# Fitting a minibinder to an oyster lysozyme

The binding site on lysozyme 3 from the eastern oyster, Crassostrea virginica, poses a problem of mixed chemistry. Charged groups, amides, aromatic rings and exposed backbone lie close together, so a binder must cover the surface while compensating polar groups for the water they lose.

The target sequence: SDAPCTNSGGVCQDDHLACHNGHYQSGLCTGGAHRRCCLTSASHTGSFSTGIVSQQCLQCICNVESGCKAIGCHFDVNSDSCGYFQIKEGYWHDCGSPGSSWRSCANDLACASKCVQAYMSRYIGFSGCSHSCESYARIHNGGPAGCKHTNTLGYWSHVHAQGCSHNSK

The starting binder, 69 residues long: MRKKGEKISEEEARIVIDARNPKNALLSYIEYAKEKLSPEDYKKALEEMLEYFKKHPKLYKIVEKYKKQ

Structure prediction before any mutation:
Amino acid sequence: SDAPCTNSGGVCQDDHLACHNGHYQSGLCTGGAHRRCCLTSASHTGSFSTGIVSQQCLQCICNVESGCKAIGCHFDVNSDSCGYFQIKEGYWHDCGSPGSSWRSCANDLACASKCVQAYMSRYIGFSGCSHSCESYARIHNGGPAGCKHTNTLGYWSHVHAQGCSHNSK
Amino acid sequence: MRKKGEKISEEEARIVIDARNPKNALLSYIEYAKEKLSPEDYKKALEEMLEYFKKHPKLYKIVEKYKKQ
């Protein structure tokens, strides 16, 4: 699997492609020898589930939502938001209800990030927005239509401030 | 997410209520509906949202504001 690379915060890709602000490391990716782990200076060692949202992007969102800790549930607007990504129960249902329960999944880094990945996979195509960290952050905050409307730009500013501005994914 | 020209469904209202930030989700959906629906269908969607959000006073107030425009 590519987990050795992605768990270190990198991306496996053909090594003829630019690895902006970083370098390639061998031995961390599946496939041929030319498919290597691109580790940037902004890469994080993460244990997030893999998917269309990069490890770096998930780290930024995680930091904004909880300081990236299992902080449990806190009432927000109309119901509790829980865990690493401060997700609500309905969000958890929309992502396929991974794990044993919403509250336990939200407080488990791998399960919570799996949920975020599934939520973005479900809604990025319907959104019509680019497949980018900005879009994912704004969808996380404002739902399927969030990436198109100015009301989520403040949230994106906070995620951007975590260091994700140079990461298109 | 709703198909073009359709009334708001209970599922779409639930998705708004249960989004990470329901206020932002509601605002995003209202702008989407305003953009995609006829003026008459948009007005009906706002009326349906008021019904669905009866027990969510912060969201209800937002919809009321848009309905009065």

Each variant was made from the best design up to that point, called the reference, and was compared with it. All structures and outcomes are computer predictions of binding, based on a model's assessment of the interface, and none was measured. Mutations always refer to the binder.

## The binder's first and second helices

I15N replaced a branched hydrophobic residue in helix 1 with a small amide. The starting design could not be placed reliably on the target, so none of its residues, Ile15 included, had assignable contacts. The modelled interface deteriorated. The variant's placement was also uncertain, leaving no contacts to explain why.

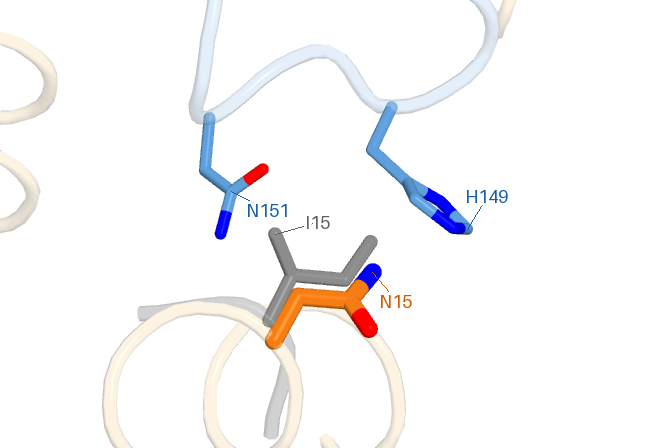
I15N near target His149 and Asn151, with the old binder laid onto the new pose, the old side chain gray, the new one orange and target residues blue. Dashes in these pictures mark polar contacts in a single prediction; the description keeps to bonds found in a majority of the models.

N24K exchanged an amide in helix 2 for a long, positively charged side chain. This made the modelled interface worse. With no dependable binding position before or after, the cause remained unclear.

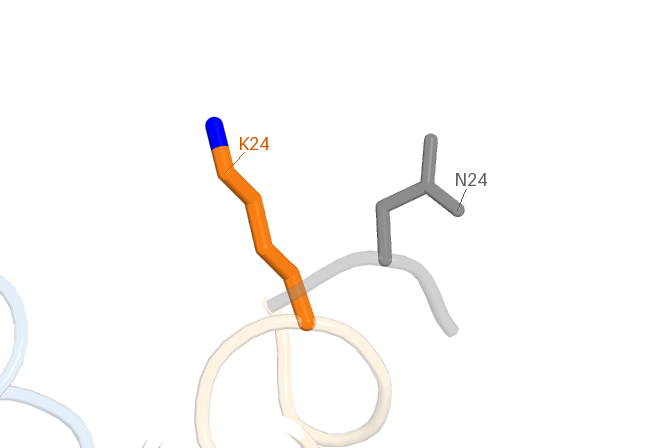
N24K, with the old binder laid onto the new pose and no target residue near enough to draw.

S28V, a turn farther along helix 2, replaced a small hydroxyl side chain with a branched hydrocarbon. The modelled interface was essentially unchanged. The binder still had no settled position, and the starting design remained the reference.

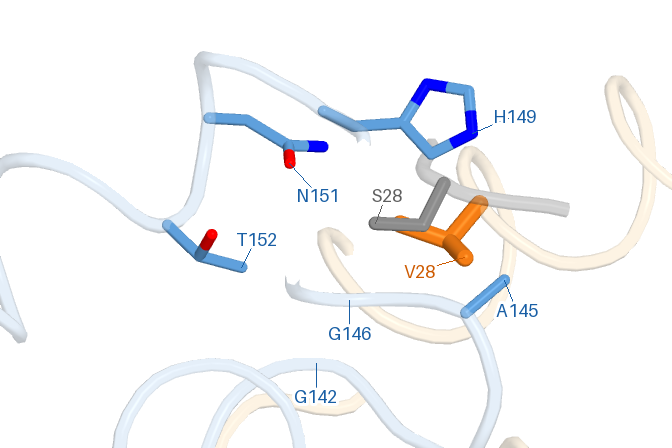
S28V with target residues including Ala145, His149 and Asn151.

I17Y+P22L put an aromatic ring in helix 1 and removed the proline at the start of helix 2. The pair caused the modelled interface to deteriorate. No trustworthy contacts emerged, and the two effects could not be separated.

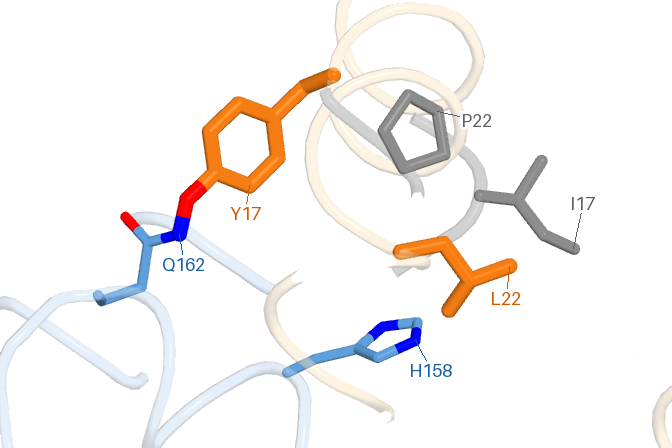
I17Y+P22L near target His158 and Gln162, with the old binder laid onto the new pose.

D18N+L27R neutralized a carboxylate in helix 1 and replaced a leucine in helix 2 with a positively charged residue. The modelled interface improved greatly, and this variant became the reference. The binder now had a defined position: its Asn18 lay against target Gly90 and formed a backbone-to-backbone hydrogen bond with target Tyr91, while its Arg27 only grazed target Asn151. Removing a negative charge near target Asp94 may have relieved repulsion, although neither mutation was tested alone.

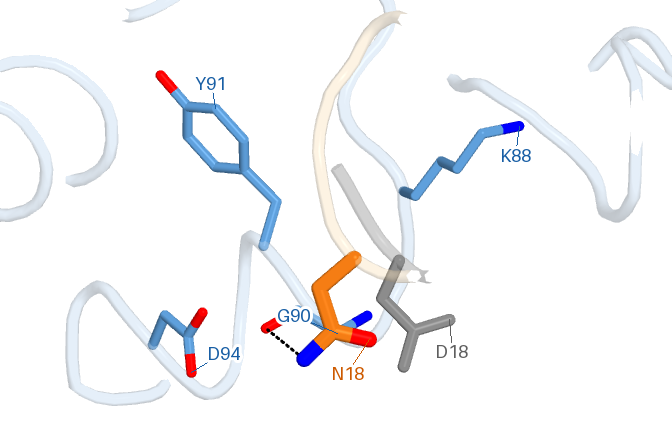
D18N with target Lys88, Gly90, Tyr91 and Asp94.

## Around target His149 and Phe126

Y32L replaced a helix 2 tyrosine that only brushed target His149. A slight improvement in the modelled interface followed, and the mutation was kept. Binder Leu32 made similarly marginal contact with that histidine, so the contacts did not explain the gain.

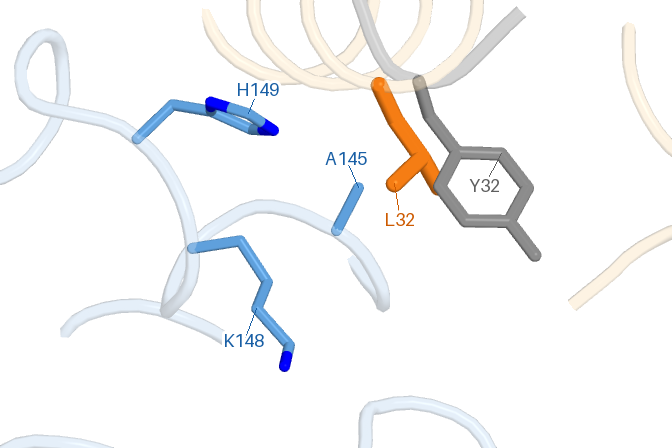
Y32L with target Ala145, Lys148 and His149.

I17L+Y29F altered binder Ile17 in helix 1, which skimmed target Asn78 and Lys88, and binder Tyr29 in helix 2, which just reached target Ala145. The modelled interface improved slightly, and both mutations were carried forward. Leu17 had no persistent partner at this stage, whereas Phe29 rested against target Phe126. Losing the hydroxyl may have suited that nonpolar neighbor, but the gain belonged to the pair.

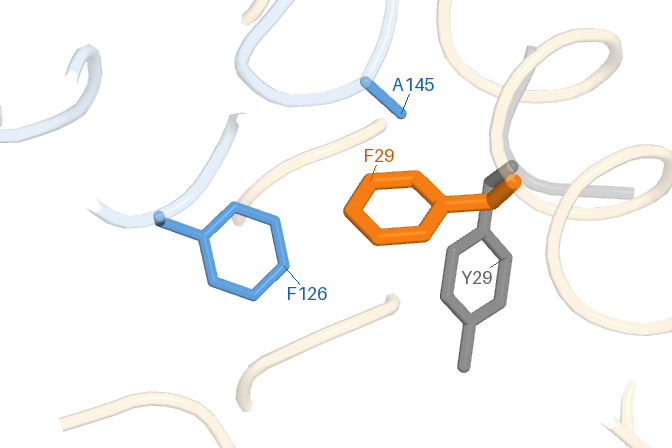
Y29F with target Phe126 and Ala145.

I15F+F29L added a ring to helix 1 and took one from helix 2. Binder Ile15 had been lying against target Tyr123 and Pro144, and binder Phe29 against target Phe126. The modelled interface deteriorated sharply. Phe15 reached all three target residues, but Leu29 had no lasting contact. Elsewhere, binder Asn18 lost its backbone bond to target Tyr91 and binder Ser28 left target Ala145, although binder Pro22 and Asn24 gained contacts. The larger residue at position 15, the missing ring at 29, or both may have shifted how the helices sat.

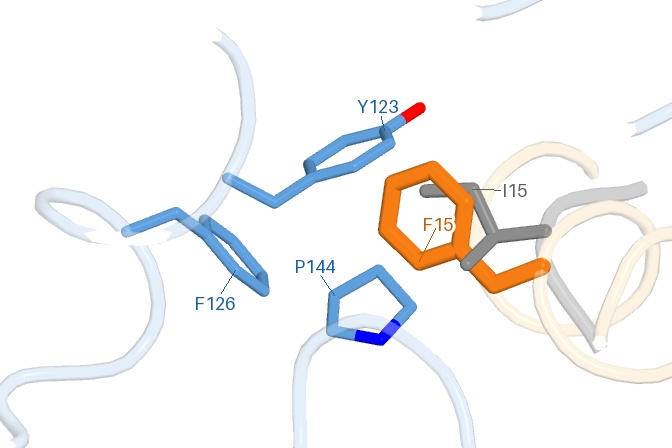
I15F with target Tyr123, Phe126 and Pro144.

## Around target Val77 and Asn78

R2N+P22Y changed binder Arg2, a loop residue without a regular partner, and binder Pro22, which leaned on target Lys88. The result was a far poorer modelled interface, with no reliable placement of the binder. Proline restricts the backbone and often suits the start of a helix, which may be why both variants replacing it fared badly. Each, however, carried a second mutation.

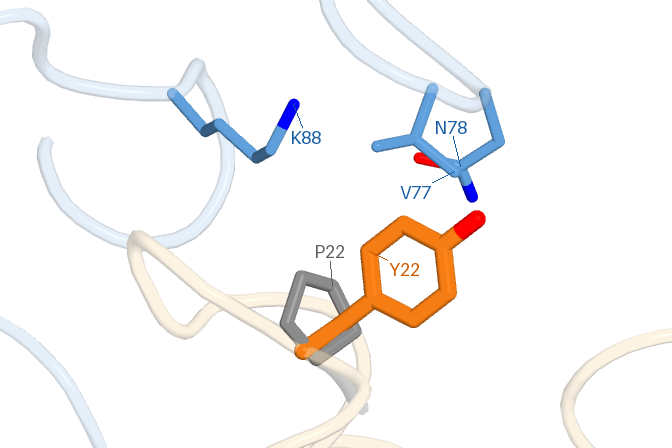
P22Y with target Val77, Asn78 and Lys88.

H56Y enlarged a binder loop residue that had made no consistent contact with the target. The modelled interface improved, making this variant the reference. Binder Tyr56 now met target Asn78 and binder Leu59 settled against target Val77, though a backbone hydrogen bond from binder Asn24 to target Asn151 disappeared. The longer aromatic side chain probably helped this part of the binder engage the target loop.

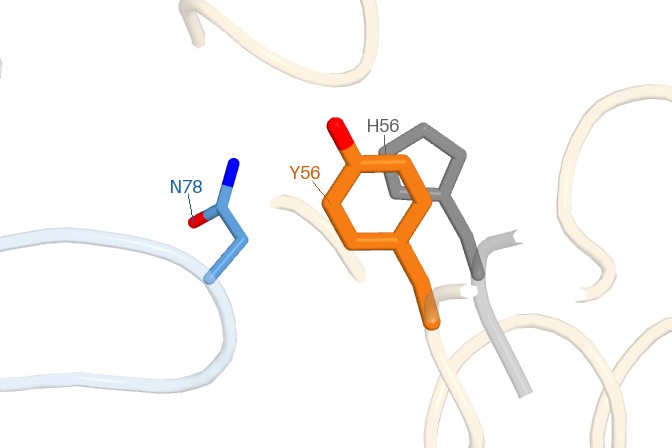
H56Y with target Asn78.

## From target Glu65 across to Asn151

R20Y+E31T removed two charges. Binder Arg20, in the loop between helices 1 and 2, had formed salt bridges with target Glu65 and Asp76, hydrogen-bonded to the backbone of target Gln86, and lain alongside target His140 and Asn141. Binder Glu31, in helix 2, had touched target His149. The modelled interface deteriorated severely, and the binder's position became uncertain. Tyrosine cannot pair its charge with two acids as arginine does, because it is normally neutral. That was a plausible cause, though E31T may have contributed.

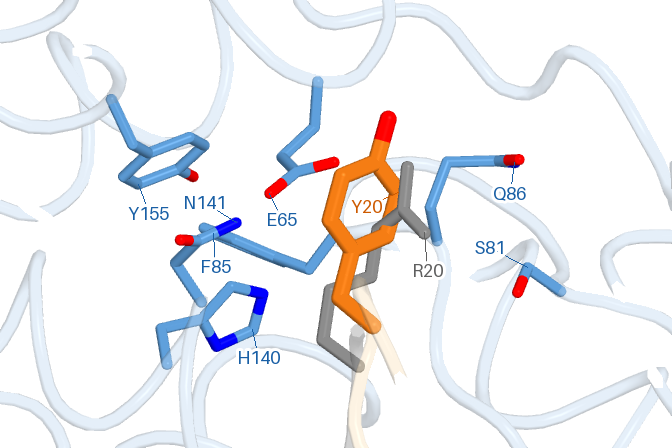
R20Y with target residues including Glu65, Gln86, His140 and Asn141.

S28Q+K58M changed helices 2 and 4. Binder Ser28 had sat against target Ala145 and His149, with hydrogen bonds to target His149 and Asn151, while binder Lys58 touched target Val77. The modelled interface came out worse. Gln28 still contacted that histidine and asparagine and added a hydrogen bond to the backbone of target Gly146, and Met58 stayed on the valine. However, binder Asn18 lost its backbone bond to target Tyr91, binder Met1 left target Phe126, and binder Pro22 moved from target Val77 to Asn78. Accommodating the longer glutamine may have displaced the binder, although its effect was not isolated.

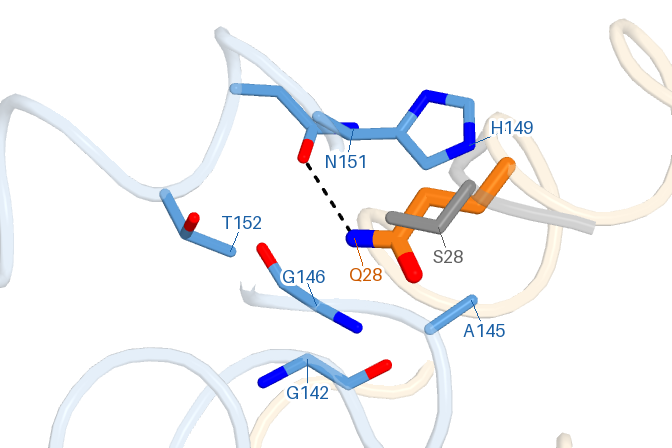
S28Q with target residues including Ala145, Gly146, His149 and Asn151.

I15Q+R20Y put an amide where binder Ile15 met target Pro144, and a tyrosine where binder Arg20 bridged target Glu65 and Asp76. A large deterioration of the modelled interface followed, leaving no credible binding position. The shared result of the two R20Y variants pointed toward position 20, but losing the hydrophobic contact at 15 could also have mattered.

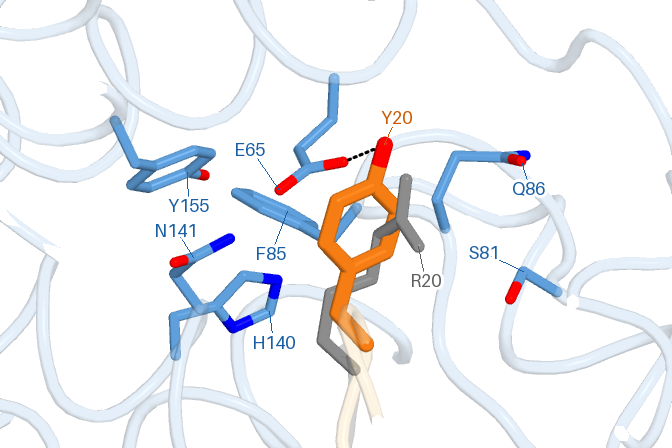
R20Y with target residues including Glu65, Phe85, Gln86 and His140.

R27T shortened and neutralized the helix 2 arginine, which by now rested on target Asn151. The modelled interface held about level, so the reference kept Arg27. Thr27 touched the same residue, while binder Asn24 rearranged its contacts with it and binder Met1 left target Phe126. Arginine's length and charge therefore seemed dispensable here, which indirectly favored D18N as the source of the earlier paired gain.

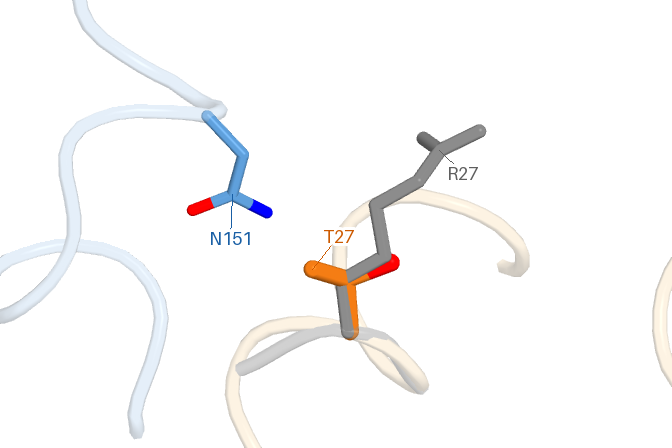
R27T with target Asn151.

## Binder helix 2 and the loop before it

A33V added bulk at a helix 2 position with no sustained target contact. It improved the modelled interface and joined the reference. Val33 had no such contact either, so direct interactions offered no explanation. Better packing within the binder was one possibility.

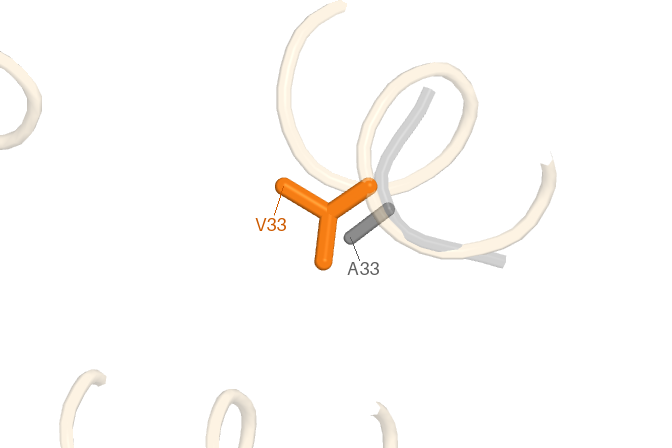
A33V, with no target residue near enough to draw.

A25D introduced a carboxylate where the methyl group of binder Ala25, in helix 2, sat against target Gly142. The modelled interface deteriorated greatly, and the binder could no longer be placed with confidence. Contact with a glycine means close approach to the backbone, which probably left little room for a larger group or for the water a charge needs.

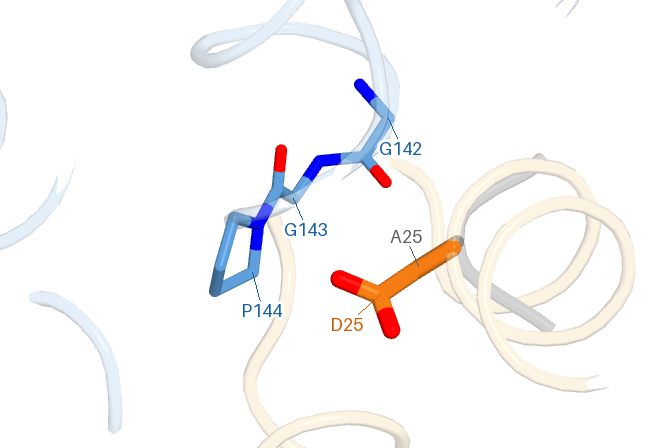
A25D with target Gly142, Gly143 and Pro144.

R20S put a short, neutral side chain in place of the loop arginine paired with target Glu65 and Asp76. The modelled interface probably deteriorated, though this outcome was less certain. Ser20 hydrogen-bonded to the backbone of target His140, but the salt bridges were gone, and binder Asn18 lost its bonds to target Tyr91 and Asp94. Both replacements tried at position 20 lacked the positive charge, but serine may have been easier to accommodate than tyrosine.

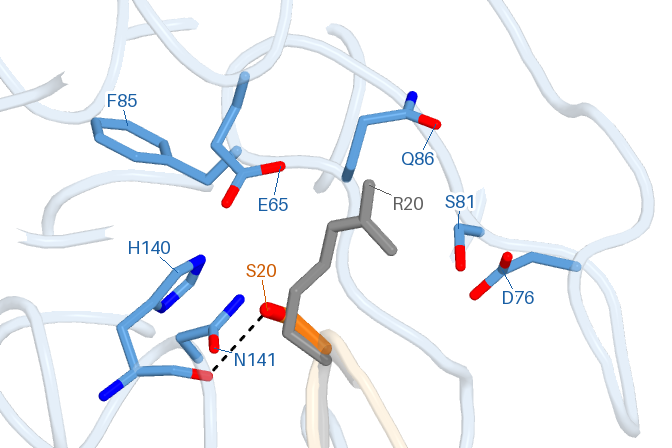
R20S with target residues including Glu65, Asp76, Gln86 and His140.

N24Y placed a large ring early in helix 2, where binder Asn24 hydrogen-bonded to target Asn141 and the backbone of target Asn151. The modelled interface became much worse, with no dependable placement. A compact amide can donate and accept hydrogen bonds at short reach, a geometry tyrosine probably could not reproduce. The earlier setback with the longer lysine was consistent with this reading.

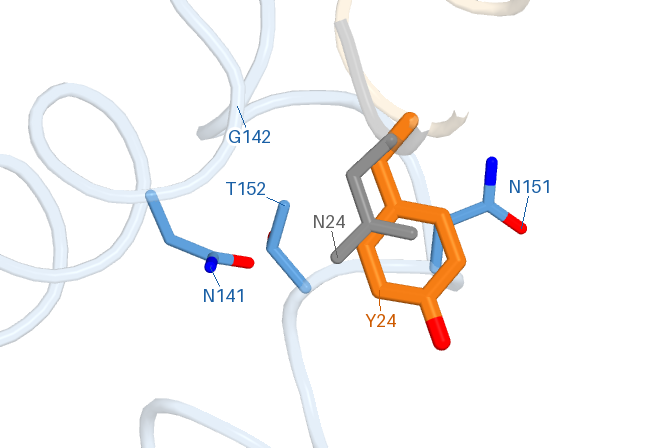
N24Y with target Asn141, Gly142, Asn151 and Thr152.

## The interface as a whole

The best design carried I17L+D18N+L27R+Y29F+Y32L+A33V+H56Y. Its modelled interface was confidently predicted and far better than that of the starting binder.

Its sequence: MRKKGEKISEEEARIVLNARNPKNALRSFIELVKEKLSPEDYKKALEEMLEYFKKYPKLYKIVEKYKKQ

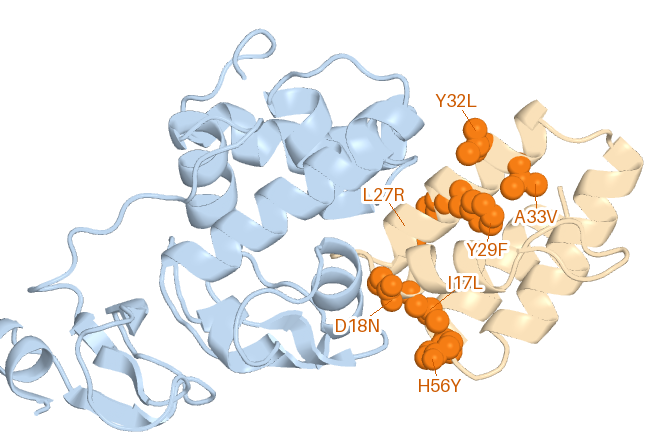
The whole final complex, with the target pale blue, the binder pale orange and side chains that differ from the start shown as orange spheres.

The predictions favor a binder built around well-placed polar groups. Binder position 20 suits an arginine that reaches target Glu65 and Asp76. Position 18 suits a neutral amide beside target Gly90, Tyr91 and Asp94, and position 24 a compact amide between target Asn141 and Asn151. Salt bridges from binder Glu11 to target Arg122 and from binder Arg14 to target Asp94 also appeared in the final model, but neither position was varied.

Where helix 2 approaches target Gly142 and Ala145, the predictions favor small side chains, namely binder Ala25 and, less certainly, Ser28. They also favor binder Tyr56 against target Asn78. Paired mutations give weaker support to binder Ile15, Pro22 and Phe29, which met target Pro144, Lys88 and Phe126 respectively, although the Phe29 contact was not among those of the final model. Binder Val33 and, slightly, Leu32 are preferred without a clear contact to explain it, while position 27 accepts arginine or threonine.

For predicted binding, the changes to avoid are an acid at binder position 25 and probably at 18, a long or bulky side chain at 24 and perhaps at 28, and loss of the arginine at 20.